# Tuning a nanobody against a phage tail assembly protein

The target is a phage tail assembly protein from Betaproteobacteria.

Target sequence: MTKITLKKPIKTPSGEVKAITLTREPTRRDLKAAQQITSNEEDQVWHMICSLSAEKLTIEDTEELTLADMRQVMDTFRKVSGLGD

Starting nanobody, numbered sequentially rather than by an antibody scheme: DVQLVESGGGLVQPGGSLRLSCAASGRTLILYDTGWFRQAPGKEREFVVAILADDRTYDAVSLEGRFTISRDNAKNTVYLQINSLRPEDTAVYYCASRFGLRANIEAFLRRISYWGQGTLVTVSS

Here is the predicted structure of the unmutated complex.
């Protein structure tokens, strides 16, 4: 649905990831699943981003994002979720 | 799991300027709504300025634009520039932050997740 091209590709065990594709809008079910994993709001969002990703990212993969790409991904998530401006 | 440490407070003369710093650790403020509050002796804590996760800024209208906020993402630090200092600006200044999922000033003001310990600014007459 919405593709974020990374300025700096990240390496994962299954290969290099050059983009993060959010395949659908997050749902309340997605949020509840993330809340069962962690109580931290930021981490809940990263869990949702990973589960929505076509690239099947893990939380550990997101730690390799540059600050610029991290912000780009989060801004896109806000738009897709309808929670931003 | 966000620690906020303010610095830069001190004694200043009326009309002077001062820059306060809020250094964050644990999380990266680029994704956070962050701002400044102050509490003068005998008064309730009041909002001063904020910078939201989407870079929009807000200030209290009563401060007449004398307070400016900025964020340095590389240093994970937010700054408060105070100009034209007045004796009524004497207060303890607190850095405050929350995860900026909505990036909304009303949401920020309604619920703050993390507070610093404060830094004292004294404006002597």
């Amino acid at each position: 649905m919405t593709k974020i091209t990374l300025k700096k590709p990240i390496k994962t065990p299954s290969g290099e990831v050059k983009a993060i594709t959010l395949t659908r809008e997050p749902t309340r079910r997605d949020l509840k699943a993330a809340q069962q994993i962690t109580s931290n709001e930021e981490d809940q969002v990263w869990h949702m981003i990973c589960s929505l990703s076509a690239e099947k990212l893990t939380i550990e993969d997101t730690e390799e994002l540059t600050l610029a790409d991290m912000r780009q991904v989060m801004d896109t998530f806000r738009k897709v979720s309808g929670l931003g401006d | 799991d966000v620690q906020l440490v303010e610095s830069g407070g001190g004694l200043v003369q009326p009309g002077g300027s001062l820059r306060l710093s809020c250094a964050a650790s644990g999380r990266t403020l680029i994704l956070y709504d962050t701002g400044w509050f102050r509490q003068a002796p005998g008064k309730e804590r009041e909002f001063v300025v904020a910078i939201l996760a989407d870079d929009r800024t807000y200030d209290a209208v009563s401060l007449e634009g004398r307070f400016t906020i900025s964020r340095d993402n590389a240093k994970n630090t937010v700054y408060l520039q105070i100009n034209s200092l007045r004796p009524e600006d004497t207060a303890v200044y607190y850095c405050a932050s929350r995860f900026g999922l909505r990036a909304n000033i009303e949401a920020f003001l309604r619920r703050i997740s993390y507070w610093g310990q404060g830094t004292l600014v004294t404006v002597s007459s």

All structures and effects described here are computed, not measured in the lab.

## The CDR1 loop and its surroundings

What happens with T28P and R56K, where the binder's T28 rests on target M70 and its R56 forms a salt bridge with target D85? Predicted affinity hardly moves. Proline keeps the M70 contact and lysine loses the bridge, a loss perhaps offset by new contacts with target R78 and G84. Only variants that rank better replace the working design, so both mutations are dropped.

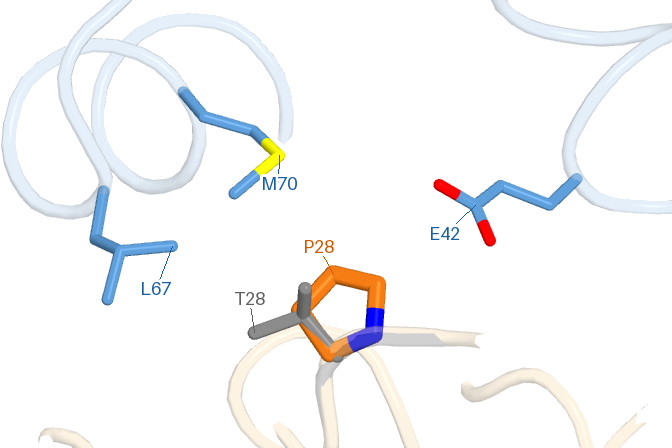
T28P near target E42, L67 and M70, with the old side chain gray, the new one orange and target residues blue. Here and below, any dashes link polar atoms that lie close in one sampled model; a bond that most other predictions lack is treated as absent in the text.

What if T28P, against target M70, comes instead with R110E, at a CDR3 position without steady target contact? Predicted affinity rises, and both mutations join the working design. P28 still meets M70, E110 makes no lasting contact, and binder R98 gains a salt bridge to target E41. The charge reversal may help indirectly, but neither mutation is tested alone.

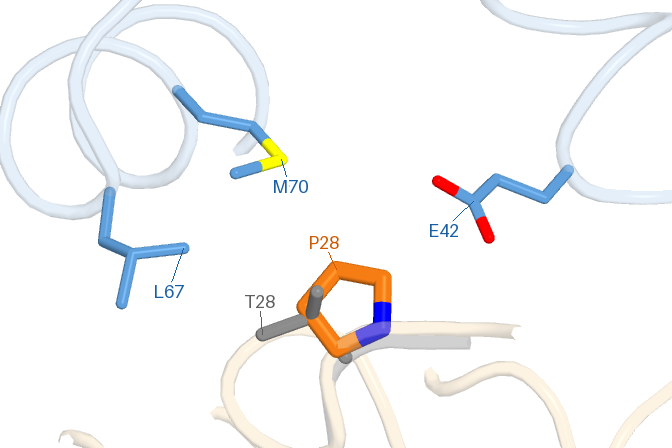
T28P beside target E42, L67 and M70.

How do I30Y and Y32D fare, given that I30 lies against target R71 and Y32 packs against and hydrogen-bonds to target E42? The variant ranks far worse and yields no reliable binding pose. Aspartate could be repelled by E42, though this pair cannot separate the two effects.

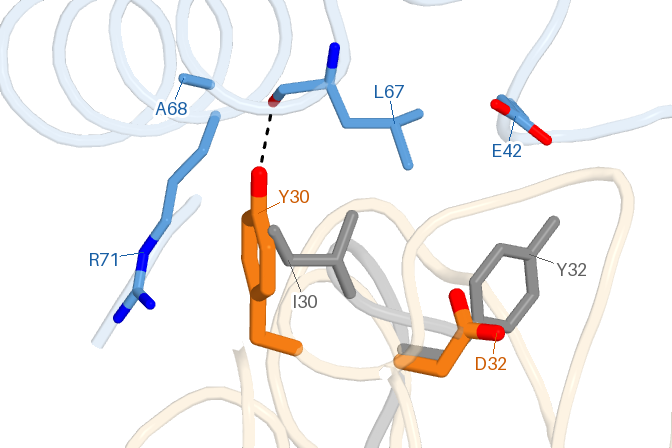
I30Y and Y32D with target E42, L67, A68 and R71.

## The acidic patch and CDR3

Binder R27 hydrogen-bonds to target N40 and forms salt bridges with E42 and D43, while binder L101 nestles against target V45, F77 and L83. What do R27S and L101D do? Predicted affinity falls. Serine offers only a hydrogen bond to E42, and aspartate keeps a backbone bond to target R78 but gives up the hydrophobic packing. Either loss could be responsible.

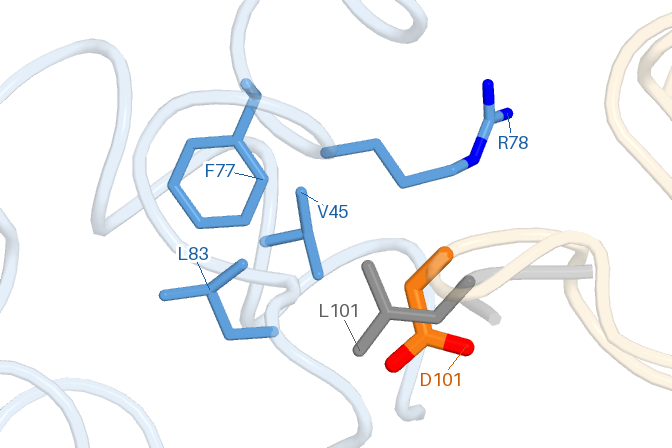
L101D among target V45, F77, R78 and L83.

Does E106D matter, at a CDR3 position with no stable target contact? Predicted affinity is essentially unchanged, and the working design stays. The shorter acid makes no stable contact either, which probably explains why.

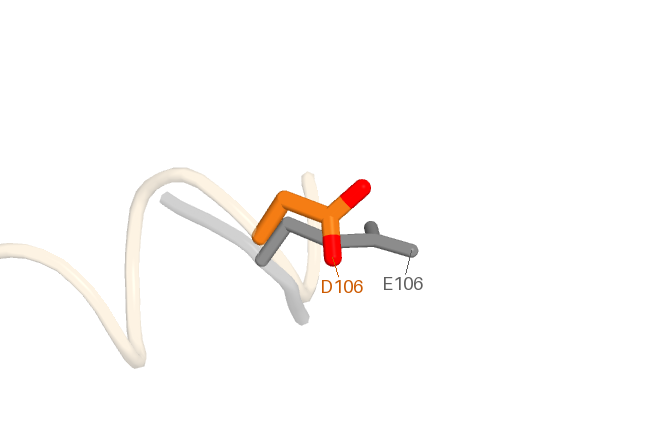
E106D, with no target residue near enough to draw.

What about R27H alone, replacing the arginine that reaches target N40, E42 and D43? It is expected to reduce affinity. Histidine only grazes E42. Being shorter and mostly uncharged, it seems a poor substitute against two acids.

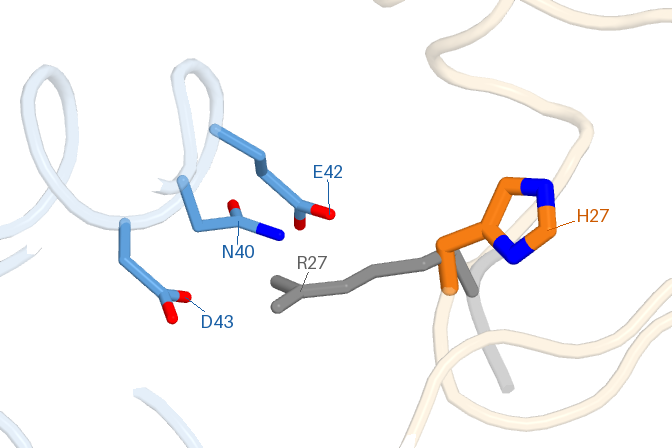
R27H facing target N40, E42 and D43.

## Around target R71, R78 and L83

What does I30Y do by itself, where isoleucine leans on target R71? Predicted affinity falls sharply. Tyrosine touches target L67 and R71 and adds a backbone hydrogen bond to the latter, while binder R102 slips off target L83. These contacts do not readily explain so large a drop.

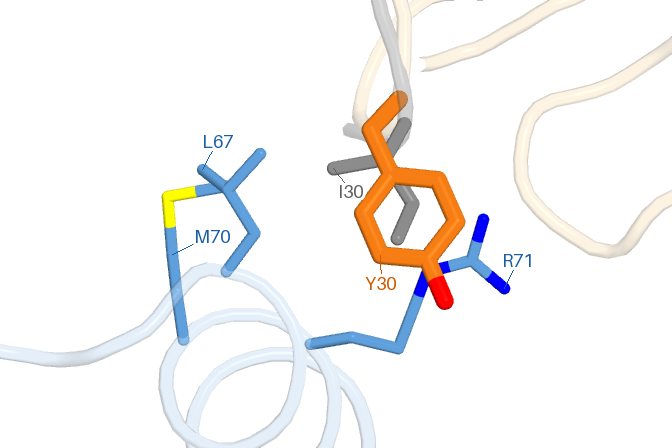
I30Y beside target L67, M70 and R71.

Binder D33 has no steady target partner, and R102 lies on target L83. How does the variant with D33N and R102H compare? It is predicted to bind more tightly and becomes the working design. Histidine keeps L83, and N33 remains without a partner. Elsewhere, binder L31 reaches target R71 and binder Y114 hydrogen-bonds to target N40, so the pair may act by resettling the loops.

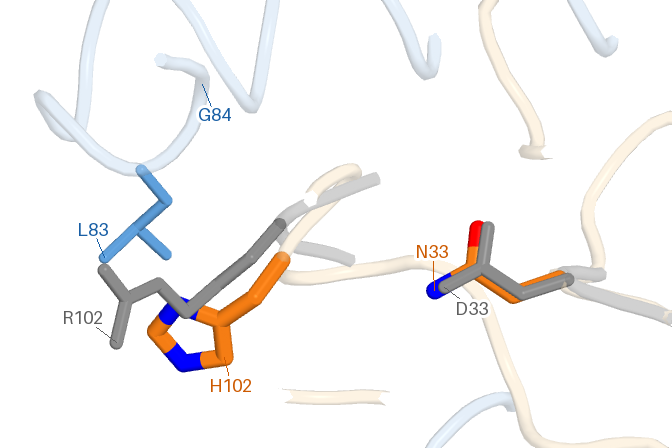
R102H and D33N, with target L83 and G84.

What follows from A53L, at a CDR2 alanine that just brushes target R71 and R78? Predicted affinity decreases. Leucine packs against R78 and its backbone bonds to R71, but binder D55 loses its salt bridge to that same R71, and binder L101 leaves target V45. The added bulk may displace more useful contacts.

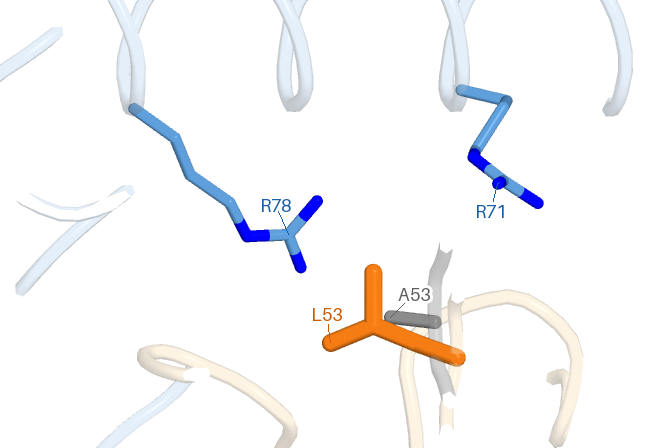
A53L next to target R71 and R78.

And if that lightly engaged alanine takes A53R, while L31E replaces the leucine lying across target M70, R71 and M74? The variant ranks far worse. E31 forms salt bridges with target R71 and R78, and R53 with target D85, but they also approach like charges, target D75 and R78 respectively. The pose shifts and binder D55 loses its bridge. New ion pairs apparently cannot repay the repulsion and lost packing.

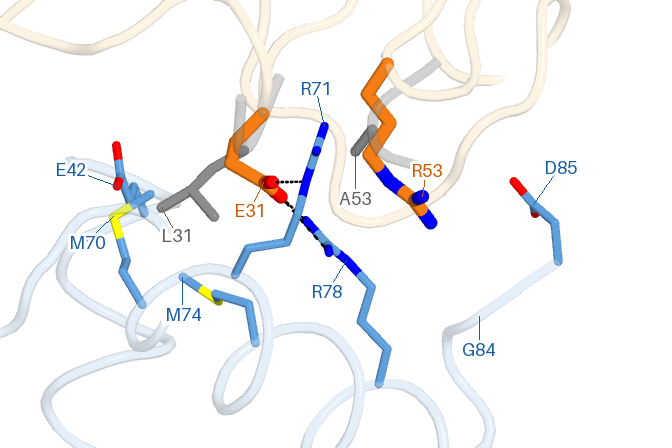
L31E and A53R with target M70, R71, M74, R78 and D85.

## Polar edges and the hydrophobic center

How do R27Q and R56G play out, with R27 holding target N40, E42 and D43, and R56 by now lacking a steady contact? The variant is predicted to bind more weakly. Glutamine merely skims E42, and glycine gains no partner. Every variant replacing R27 loses ground, which suggests its charge and reach matter.

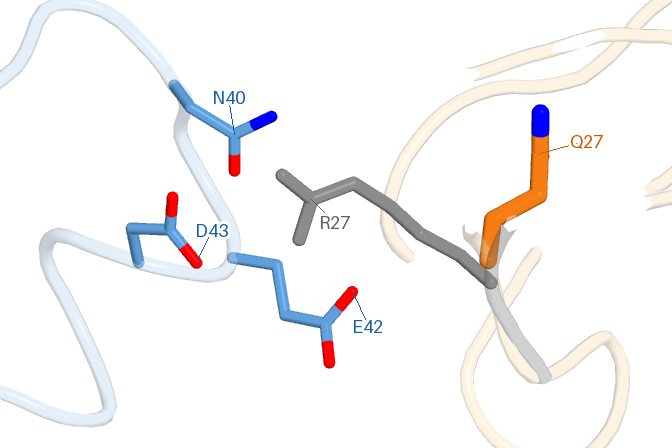
R27Q near target N40, E42 and D43.

What if I30Y, beside target R71, is combined with L101I, on target V45, F77 and L83? Predicted affinity decreases steeply. Isoleucine retains those hydrophobic partners and tyrosine meets target L67 and R71, but binder P28 loses target M70. Since I30Y alone also ranks far worse, it is the likelier cause.

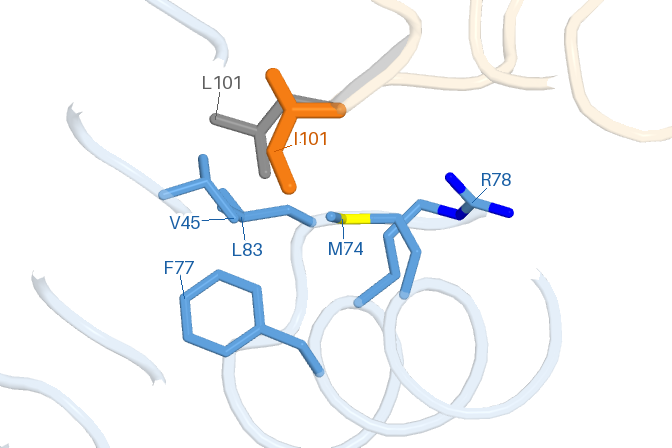
L101I among target V45, M74, F77, R78 and L83.

Binder L31 covers target M70, R71 and M74, and Y32 hydrogen-bonds to target E42. What comes of L31W and Y32R? They are expected to reduce affinity greatly. Tryptophan still touches both methionines and arginine pairs with E42, yet binder P28 and Y114 lose target M70 and N40 respectively. The new side chains may fit too awkwardly to leave the surrounding contacts intact.

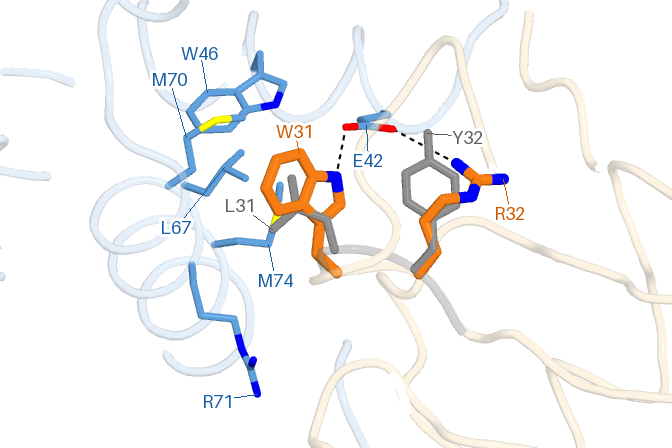
L31W and Y32R with target E42, W46, M70 and M74.

## CDR3 along target R78

What is the effect of G100W and S113D, where the G100 backbone hydrogen-bonds to target R78 and S113 scarcely reaches target E41? The variant is predicted to bind much more weakly. Tryptophan presses on target M74, D75 and R78, but the backbone bond goes, as do the contacts of binder L101 with target F77 and binder H102 with target L83. D113 sits near the similarly negative E41. Both loop displacement and repulsion are plausible causes.

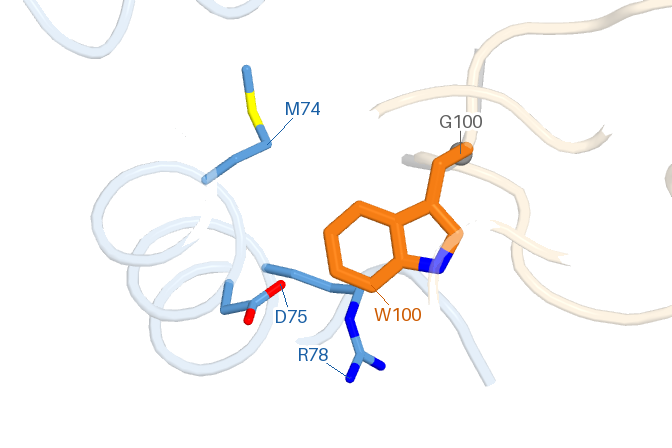
G100W against target M74, D75 and R78.

What does A103L bring to a position only in glancing contact with target R78 and L83? Predicted affinity increases, and the mutation enters the working design. Leucine now packs against R78, although binder L31 lets go of target R71. Arginine has a nonpolar stem beneath its charged tip, which likely suits leucine.

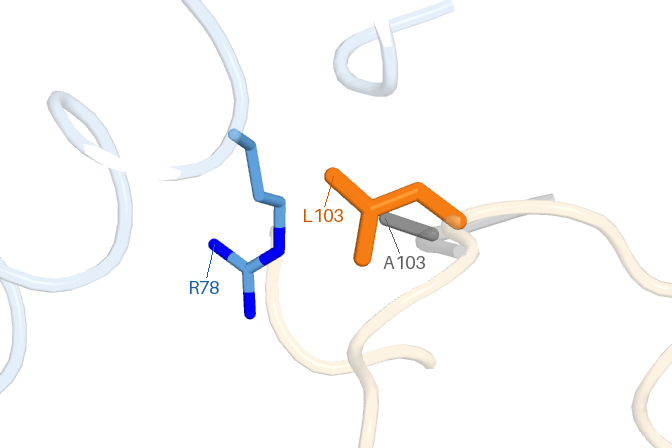
A103L beside target R78.

How about I30T and L101R, replacing the isoleucine on target R71 and the leucine on target V45, F77 and L83? This variant ranks far worse, and no dependable pose emerges. Putting a charge into a hydrophobic patch is probably costly, though threonine may contribute too.

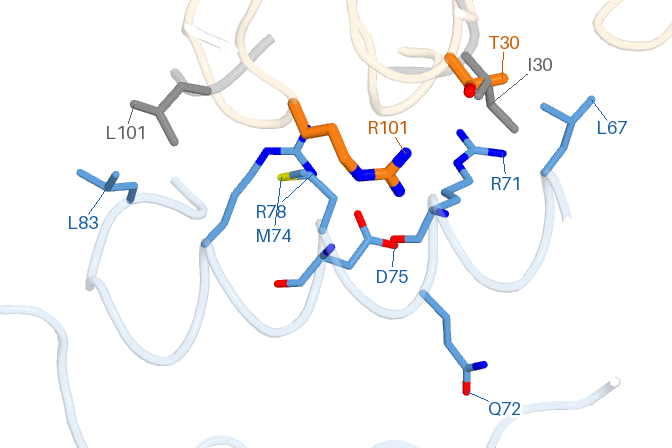
L101R and I30T laid onto the earlier design's pose, with target L67, R71, M74, R78 and L83.

What happens when L103Y replaces the leucine resting on target R78? Predicted affinity falls. Tyrosine hydrogen-bonds to target D75 and R78 and packs against R78 and G84, but binder L101 loses target V45 and F77. The added polar contacts seem to be worth less than that hydrophobic fit.

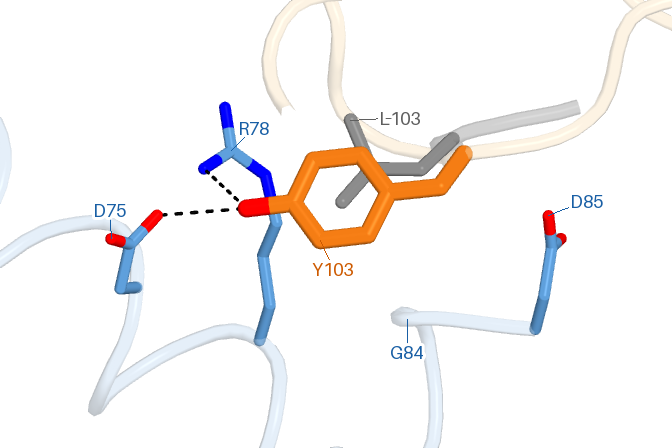
L103Y with target D75, R78, G84 and D85.

## The whole interface

The best design carries T28P, D33N, R102H, A103L and R110E. It ranks far better than the start, and its interface is predicted with confidence.

Final sequence: DVQLVESGGGLVQPGGSLRLSCAASGRPLILYNTGWFRQAPGKEREFVVAILADDRTYDAVSLEGRFTISRDNAKNTVYLQINSLRPEDTAVYYCASRFGLHLNIEAFLERISYWGQGTLVTVSS

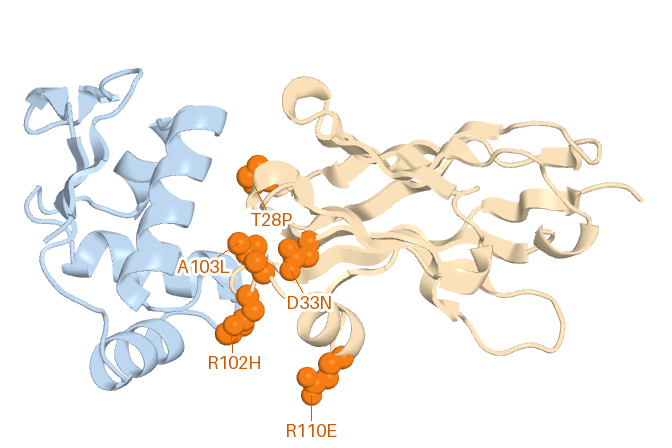
The final complex, with the target pale blue, the binder pale orange and side chains that differ from the start as orange spheres.

The predictions favor a hydrophobic center, with binder L31 on target M70 and M74, F99 on target V45 and M74, and L101 on target V45, F77 and L83. Around it they favor complementary polar groups: binder R27 and Y32 at target E42, binder R98 and R111 at target E41, and binder D55 at target R71.

Aliphatic side chains suit binder positions 30 and 103, which lie along target R71 and R78, while positions 53 and 100 appear best kept small. P28 with E110, and N33 with H102, are supported only as pairs.

The predictions argue against replacing R27, putting tyrosine at 30 or 103, and probably placing charges at 31 or 101. Against this target, extra contacts often fail to raise predicted affinity when they unsettle the packing already in place.